# Tuning a minibinder against a Polaribacter protein

The starting design is a 63-residue minibinder with no reliably predicted position on its target, a secretion system C-terminal sorting domain-containing protein from Polaribacter (possibly one domain of it). Every structure and binding effect here is computed, not measured.

Target sequence: MKSIKTRVLVVVFMLGTLVNYANNTNLETNLDAKKIKVAFKDAKKGHQLIIKNSAGVILHTEEVEKKGDLVKIFDFSKLKNGNYTLELEKDFEIIIKSVKVNETEIIFDEASERKIFKPVVRNEANTLMISKIAFDKKPLQVTLFFNDEVILSETVVSETILNRVYKLDSEQKGEYKVIIRNNNRSYTNQFKI

Starting binder: MKKKKKKKKEKEIEKKYKENPDKFDKKTWKKALKKGEYIIVKKNGKYVKKPANNFLTEEELLE

Predicted complex (target, then binder):
């Protein structure tokens, strides 16, 4: 059970009333320009909300607590200039929204969201089954380990649904791990035979 | 043209996949099983992928 990433408990960004001087538009514009309202549809308890920088480093993570649409306000005022992603990781897909931070403002196009599908991995006895929706036709890199030794590495391509079935030698008892890469993301599953 | 029909078909496939990722479409699954049947064997101290000569029937694979 080593597929679980380290979690960081982070204080939920709050909807706050700031002291409003009402007579200095530069100050108010700077504060408002660094906050964004993010909405994700059809969230469920257990989905993960994740903010990453352009290098893929996780800056914030929180678990969705309630079923329904998720609306959050995030304050990006202390982040460096650059590109960031807000992600809702669901059961079969990841919803990704992009944000650019510059010196004076945040550029956020709510309509520019994209979706990638996650692989589903199933093991039954000595059979390993991998499936994924692959409408974008992007390849799936599969690396299979037995007792930490690579026993298979291949690239799989499909037009609509990517499926792969591996039959393993039932006499090779031990720890198996599959690492799947797709869209610059890694997915890890472990099982024993 | 065909782009609207393709998008509608993709939404239907997505719905079926989410309902049951392993059994969402017998035709698609049967094609994948024919392409994906491999036996991983140890040969000369290394693991190699060997094509399986036996393809299971659709029914046998969906049990």
């Amino acid at each position: 059970m080593k597929s679980i990433k380290t979690r960081v408990l982070v204080v939920v960004f709050m909807l706050g009333t700031l002291v409003n001087y009402a007579n200095n538009t530069n100050l108010e514009t700077n504060l408002d320009a660094k906050k964004i309202k993010v909405a994700f549809k059809d969230a469920k308890k257990g989905h993960q909300l994740i903010i990453k920088n352009s290098a893929g480093v996780i800056l914030h993570t929180e678990e969705v607590e309630k079923k329904g649409d998720l609306v959050k306000i995030f304050d990006f005022s202390k982040l460096k200039n650059g590109n960031y992603t807000l992600e809702l990781e669901k059961d079969f897909e990841i919803i990704i929204k992009s944000v650019k931070v510059n010196e004076t403002e945040i550029i956020f196009d709510e309509a520019s969201e994209r979706k990638i599908f996650k692989p589903v991995v199933r093991n039954e006895a000595n059979t390993l089954m991998i499936s994924k929706i692959a409408f974008d036709k992007k390849p799936l890199q599969v690396t299979l380990f037995f007792n930490d030794e690579v026993i298979l590495s291949e690239t799989v391509v499909s037009e609509t649904i990517l499926n792969r079935v591996y039959k393993l030698d039932s006499e090779q008892k031990g720890e198996y791990k599959v690492i799947i890469r797709n869209n610059n993301r890694s997915y890890t599953n472990q099982f024993k035979i | 043209m065909k782009k609207k029909k393709k998008k509608k078909k993709e939404k239907e496939i997505e719905k079926k996949y989410k309902e049951n990722p392993d059994k969402f479409d017998k035709k698609t699954w049967k094609k994948a099983l024919k392409k994906g049947e491999y036996i991983i064997v140890k040969k000369n101290g290394k693991y190699v992928k060997k094509p399986a000569n036996n393809f299971l029937t659709e029914e046998e694979l969906l049990e």

Each mutant is built from, and compared with, the incumbent, the best design so far. All mutations are in the binder, and residues numbered above 63 belong to the target.

## Mutant 1

Does Glu10→Leu + Glu14→Leu + Lys35→Tyr + Gly36→Ala make the binder less sticky toward the target?

Yes, it is predicted to be less sticky, so the starting design stays. Neither version docks convincingly, and contacts cannot explain the difference.

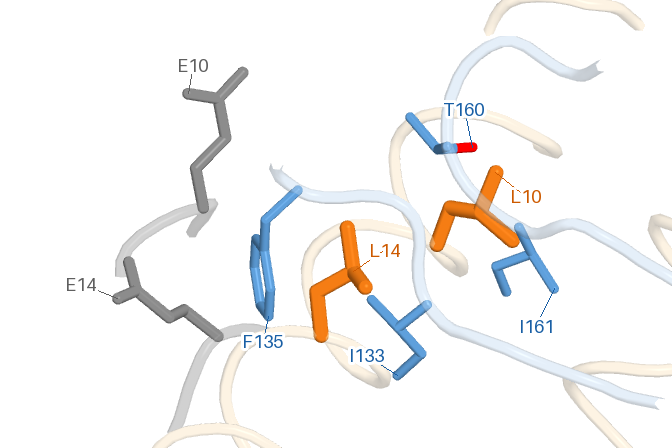
Glu14→Leu + Glu10→Leu near target Ile133, Phe135 and Ile161, with old side chains gray, new ones orange and target residues blue. Each close-up shows one of several predicted models, with close polar atoms joined by dashes; the discussion ignores those that don't recur across predictions.

## Mutant 2

Is binding increased, decreased or unchanged by Glu10→Lys + Leu33→Glu + Tyr38→Asp + Lys42→Tyr?

Predicted binding increases, and this becomes the incumbent. The binder now has a defined position: Lys10, in its first helix, rests on target Phe135, and Tyr42, in its first strand, meets Ile151. Both may help by covering hydrophobic surface. Glu33 and Asp38 make no lasting contact, though no mutation's share is isolated.

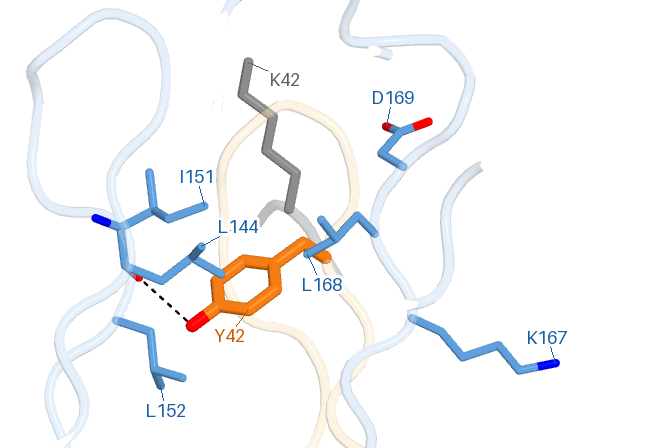
Lys42→Tyr near target Ile151, Leu152 and Asp169.

## Mutant 3

Is Lys10→Phe + Lys43→Tyr + Pro51→Tyr a gain, a loss or neutral for binding?

It is a predicted loss. In the incumbent, Lys10 lies against target Phe135, Lys43 grazes Asp169 and loop residue Pro51 meets Arg164. With three aromatic replacements, the binder's placement becomes uncertain.

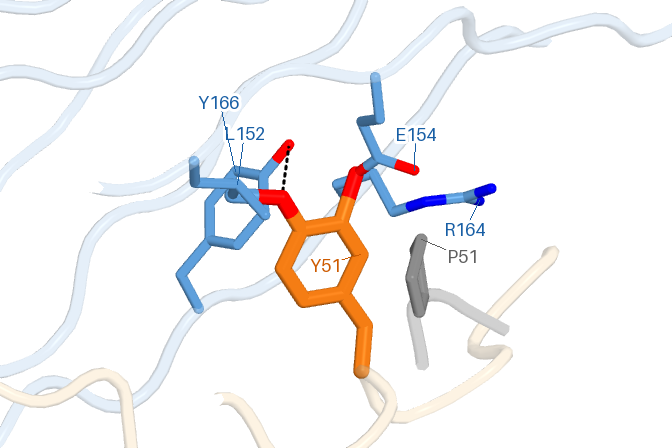
Pro51→Tyr near target Arg164 and Tyr166.

## Mutant 4

How does Lys18→Arg + Lys26→Glu + Asn44→Asp + Leu61→Val affect affinity?

Predicted affinity falls sharply, and no dependable pose remains. The incumbent's Lys18 forms a salt bridge with target Glu93, and Leu61 touches Ile161. Both change conservatively, while the other two positions lack steady contacts, so the drop has no clear explanation.

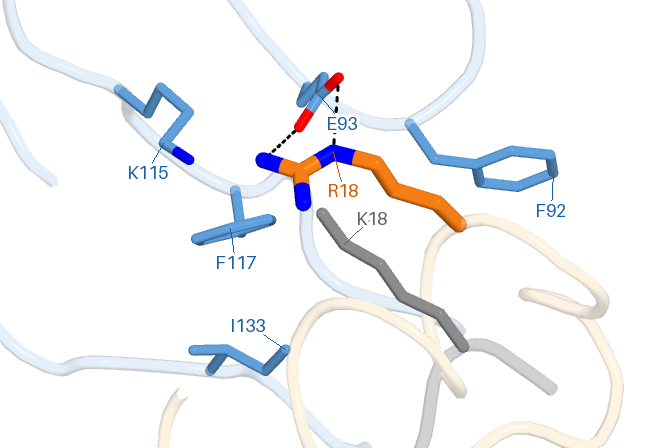
Lys18→Arg near target Phe92, Glu93 and Lys115.

## Mutant 5

With Glu14→Asp + Ile39→Met + Val41→Asn + Leu56→Phe, is the binder less sticky?

Yes, far less in the prediction, with no clear docking. The incumbent's Glu14 pairs with target Lys115 and lies against Phe117, Ile133 and Phe135, which the shorter aspartate may struggle to reach. The changes at Ile39 and Val41, beside Lys167, or Leu56, beside Thr160, could also contribute.

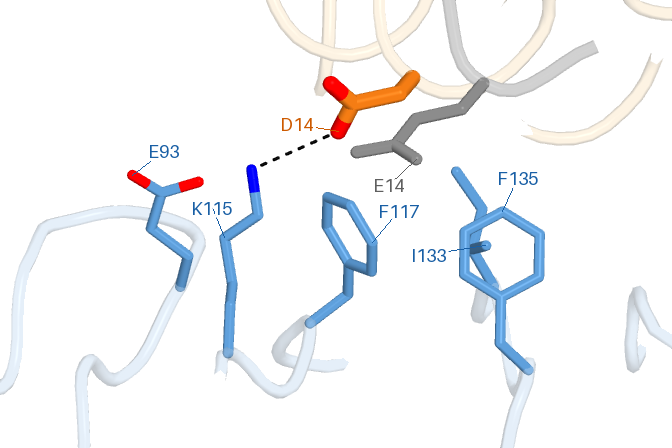
Glu14→Asp near target Lys115, Phe117 and Phe135.

## Mutant 6

Does Glu14→Leu + Trp29→Phe + Val41→Ile + Phe55→Glu raise binding, lower it or leave it unchanged?

Predicted binding is about unchanged, and the incumbent stays. Leu14 keeps the hydrophobic contacts but gives up the salt bridge to target Lys115. Phe29, in the second helix, leaves Lys167 and reaches Met129, Ile130 and Ser131. Ile41 makes no steady contact, and Glu55 stays against Ser158. Gains and losses may cancel.

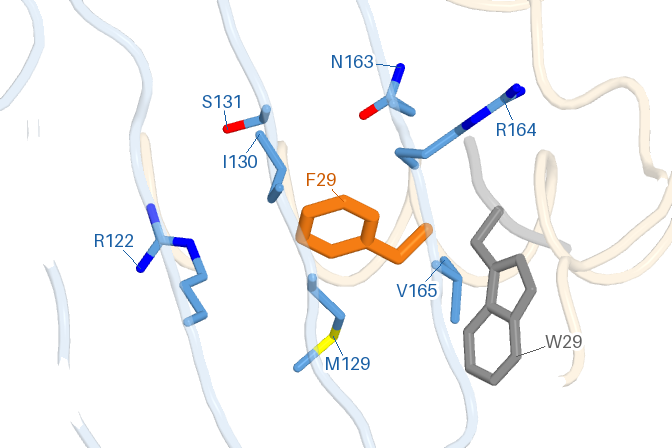
Trp29→Phe near target Met129, Ile130 and Ser131.

## Mutant 7

Does Lys18→Glu + Trp29→Ile count as a gain, a loss or neutral?

It is a large predicted loss, leaving the pose unresolved. An acid replaces the lysine that pairs with target Glu93, plausibly turning attraction into repulsion. Losing the Trp29 ring that covers Val165 and Lys167 may matter too.

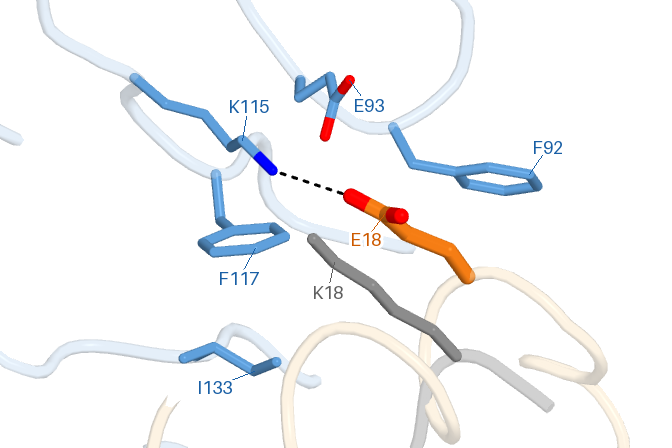
Lys18→Glu near target Glu93 and Lys115.

## Mutant 8

What does Lys18→Tyr + Val41→Glu + Ala52→Glu + Asn54→Glu do to affinity?

Computed affinity decreases. Tyrosine cannot reproduce Lys18's salt bridge to target Glu93. The glutamates replace residues near Lys167 and Arg164, seemingly suitable partners, but no trustworthy pose shows whether they pair.

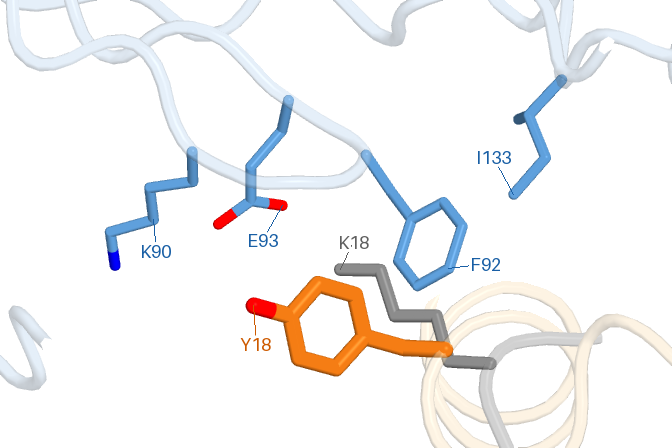
Lys18→Tyr near target Phe92, Glu93 and Ile133.

## Mutant 9

Does Phe55→Asn + Glu58→Gly make the binder less sticky?

Yes, it is modelled as less sticky, and its position is uncertain. The incumbent's Phe55 rests on target Ser158 and Glu58 on Thr160. Glycine removes a contacting side chain and may also loosen the third helix.

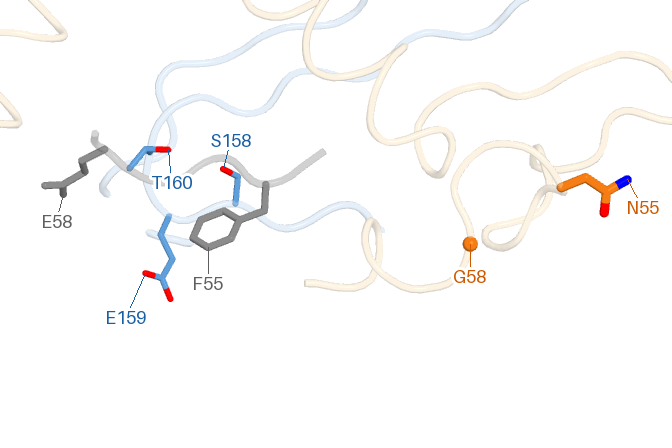
Phe55→Asn + Glu58→Gly near target Ser158 and Thr160.

## Mutant 10

Is binding higher, lower or unchanged with Asp25→Lys + Thr28→Ser + Glu58→Gln?

Predicted binding is much lower, with no settled pose. The incumbent's Asp25 forms a salt bridge with target Arg122 and a hydrogen bond to Ser131, so lysine here may be repelled. The contacts of Thr28 with Asn163 and Glu58 with Thr160 could suffer as well.

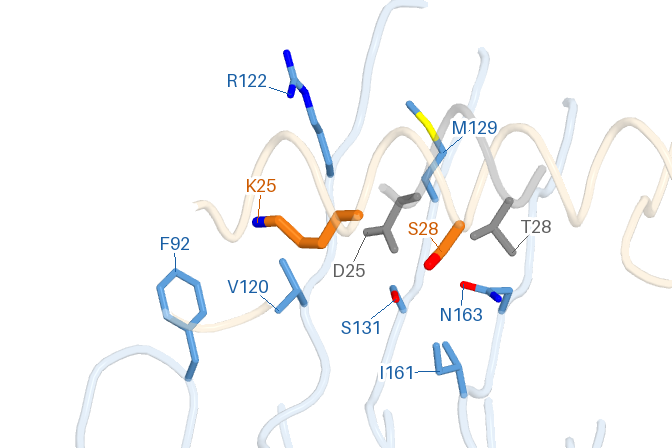
Asp25→Lys + Thr28→Ser near target Arg122, Ser131 and Asn163.

## Mutant 11

Is Glu14→Arg + Ala52→Pro + Phe55→Leu a gain, a loss or neutral?

It is a computed loss, and docking becomes unreliable. Arginine may repel target Lys115, the partner of Glu14. Proline could distort the loop where Ala52's backbone hydrogen-bonds to Arg164, and leucine removes the ring beside Ser158.

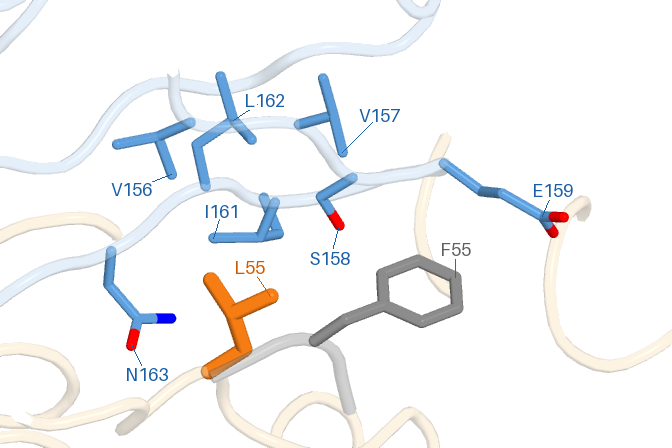
Phe55→Leu near target Val156 and Ser158.

## Mutant 12

How does affinity respond to Ile13→Val + Val41→Tyr + Tyr42→Phe?

Predicted affinity decreases. The mutations trim side chains that touch target Ile161 (from position 13) and Ile151 (from 42), while adding bulk near Lys167. Without a credible new pose, the cause stays open.

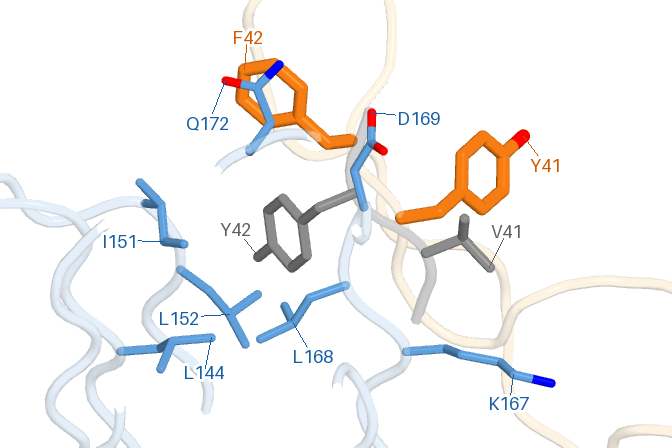
Tyr42→Phe + Val41→Tyr near target Ile151, Lys167 and Asp169.

## Mutant 13

With Glu37→Pro + Tyr47→Trp, is the binder less sticky?

No, it is predicted to be stickier and becomes the incumbent. Neither old residue touches the target consistently. Now loop residue Pro37 sits on target Val165 and Lys167, while Trp47, in the second strand, spreads over Phe146, Ile151, Asp169, Gln172 and Tyr176. The broad indole plausibly suits this partly aromatic patch, though either mutation could drive the gain.

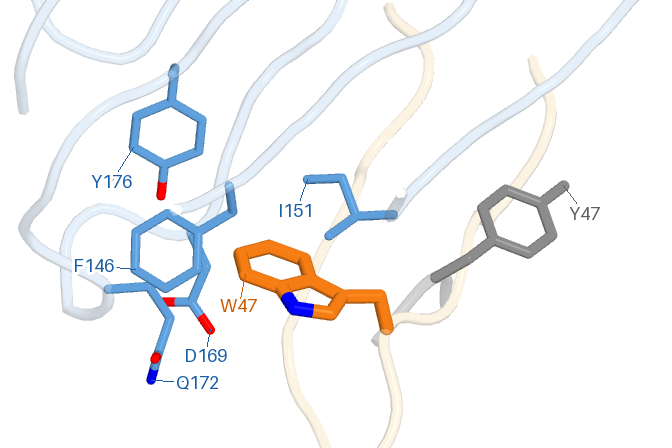
Tyr47→Trp near target Phe146, Ile151 and Tyr176.

## Mutant 14

Is binding increased, decreased or unchanged by Asp22→Phe + Thr28→Ser?

Predicted binding decreases greatly. Asp22 only brushes target Phe92, whereas Phe22 covers Val120 through Arg122 and Met129 through Ser131. However, Ser28 loses a light contact with Asn163, Asp25 leaves Val120 and Ile39 leaves Lys167. The new packing may come at the expense of the wider fit.

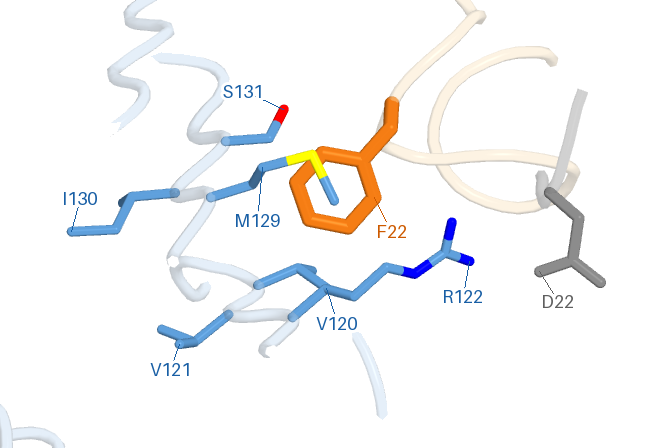
Asp22→Phe near target Val120, Arg122 and Met129.

## Mutant 15

Does Tyr17→Ile + Trp47→Ser + Asn54→Tyr count as a gain, a loss or neutral?

It is a large predicted loss, with no well-defined complex. Serine is probably too small to cover Trp47's patch. Also removed are the Tyr17 ring against target Phe92, Phe117 and Ile133, and the asparagine that hydrogen-bonds to Arg164.

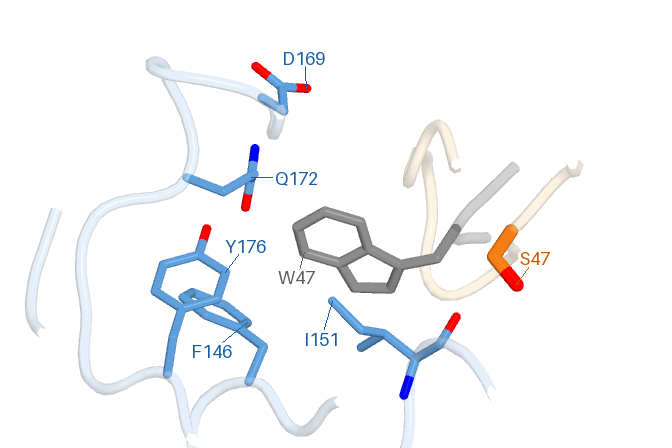
Trp47→Ser near target Phe146, Ile151 and Tyr176.

## Mutant 16

What effect does Asp25→Phe + Trp29→Phe have on affinity?

Predicted affinity increases, and both mutations are kept. Phe25 trades a hydrogen bond to target Ser131 for wider packing across Phe92, Val120, Ser131 and Ile133. Phe29 keeps Met129, leaves Thr127 and Val165, and adds Val120, Arg122, Ile130 and Ser131. One helical turn apart, the rings appear to cover a largely hydrophobic face together.

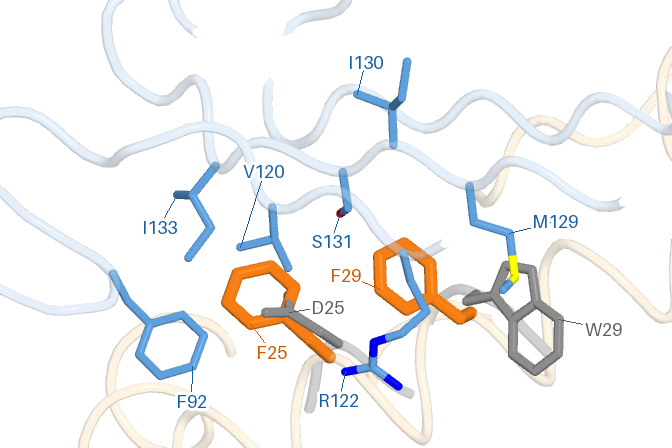
Trp29→Phe + Asp25→Phe near target Phe92, Val120 and Met129.

## Mutant 17

Does Lys18→Arg + Lys49→His + Phe55→Glu make the binder less sticky?

No, it is modelled as stickier and becomes the incumbent. Arg18 forms a salt bridge with target Glu93, which Lys18 by now lacks. His49 keeps Leu152 while shedding both a bridge to Glu154 and a like-charge approach to Arg164. Glu55, replacing a ring with no steady contact, pairs with Arg164 as Asp38 and Asn54 lose their polar bonds to it. Better charge matching may explain the gain.

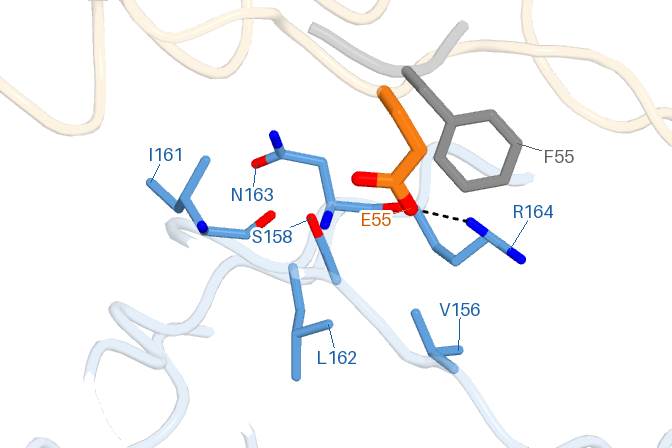
Phe55→Glu near target Ser158 and Arg164.

## Mutant 18

Is binding higher, lower or unchanged with Tyr17→Ala + Asn54→Gln + Glu55→Asp + Leu61→Val?

Predicted binding is about the same, so the incumbent stays. Gln54 retains the hydrogen bond to target Val165's backbone, Asp55 the bridge to Arg164, and Val61 the contact with Ile161. Ala17 keeps Phe92 but loses Phe117, Ile133 and Glu93. The contacts do not explain why this is tolerated.

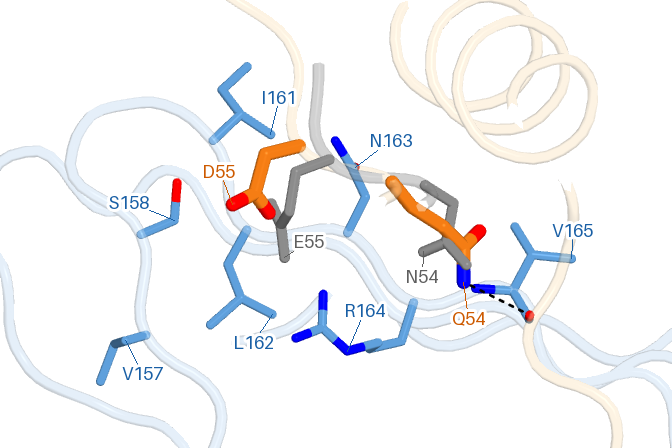
Glu55→Asp + Asn54→Gln near target Asn163, Arg164 and Val165.

## What this target wants from a binder

Mutant 17 is the best design, predicted to bind far better than the start and with a confidently modelled interface. It combines the mutations of mutants 2, 13, 16 and 17.

Final binder: MKKKKKKKKKKEIEKKYRENPDKFFKKTFKKAEKKGPDIIVYKNGKWVHKPANNELTEEELLE

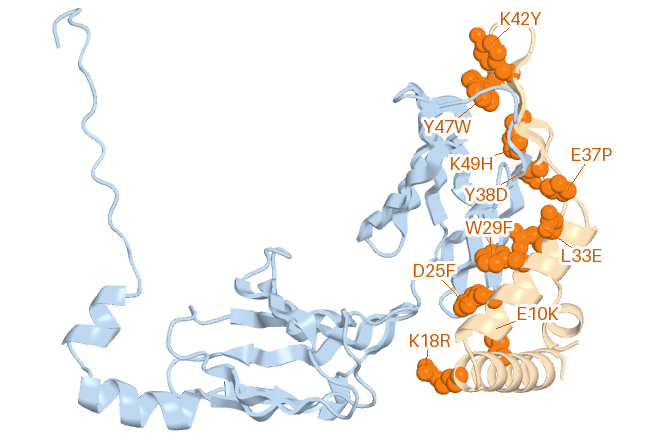
The whole final complex, with the target pale blue, the binder pale orange and side chains that differ from the start as orange spheres.

The predictions favor aromatic side chains in two places. Binder Phe25 and Phe29 cover the target face around Phe92, Val120, Met129 and Ile133, while Trp47 covers Phe146 and Ile151. Between them, Pro37 leads into a strand where Asp38 and Ile40 form backbone hydrogen bonds with target Val165, Lys167 and Asp169.

Around this packing, they favor complementary charges: a positive side chain at binder position 18 for target Glu93, and acids at 22, 33 and 55 for Arg122, Lys167 and Arg164. Glu14 pairs with target Lys115, although one neutral mutant carries leucine there.

Changes to avoid, judging by the predicted losses, include glutamate or tyrosine at 18, aspartate or arginine at 14, phenylalanine at 22, lysine at 25, isoleucine at 29, and serine at 28 or 47. These are inferences, since every mutant changes several positions: Lys18→Arg appears in both a large predicted loss and a gain. Overall, the predictions favor rings on the hydrophobic patches, with strand pairing and matched charges kept around them.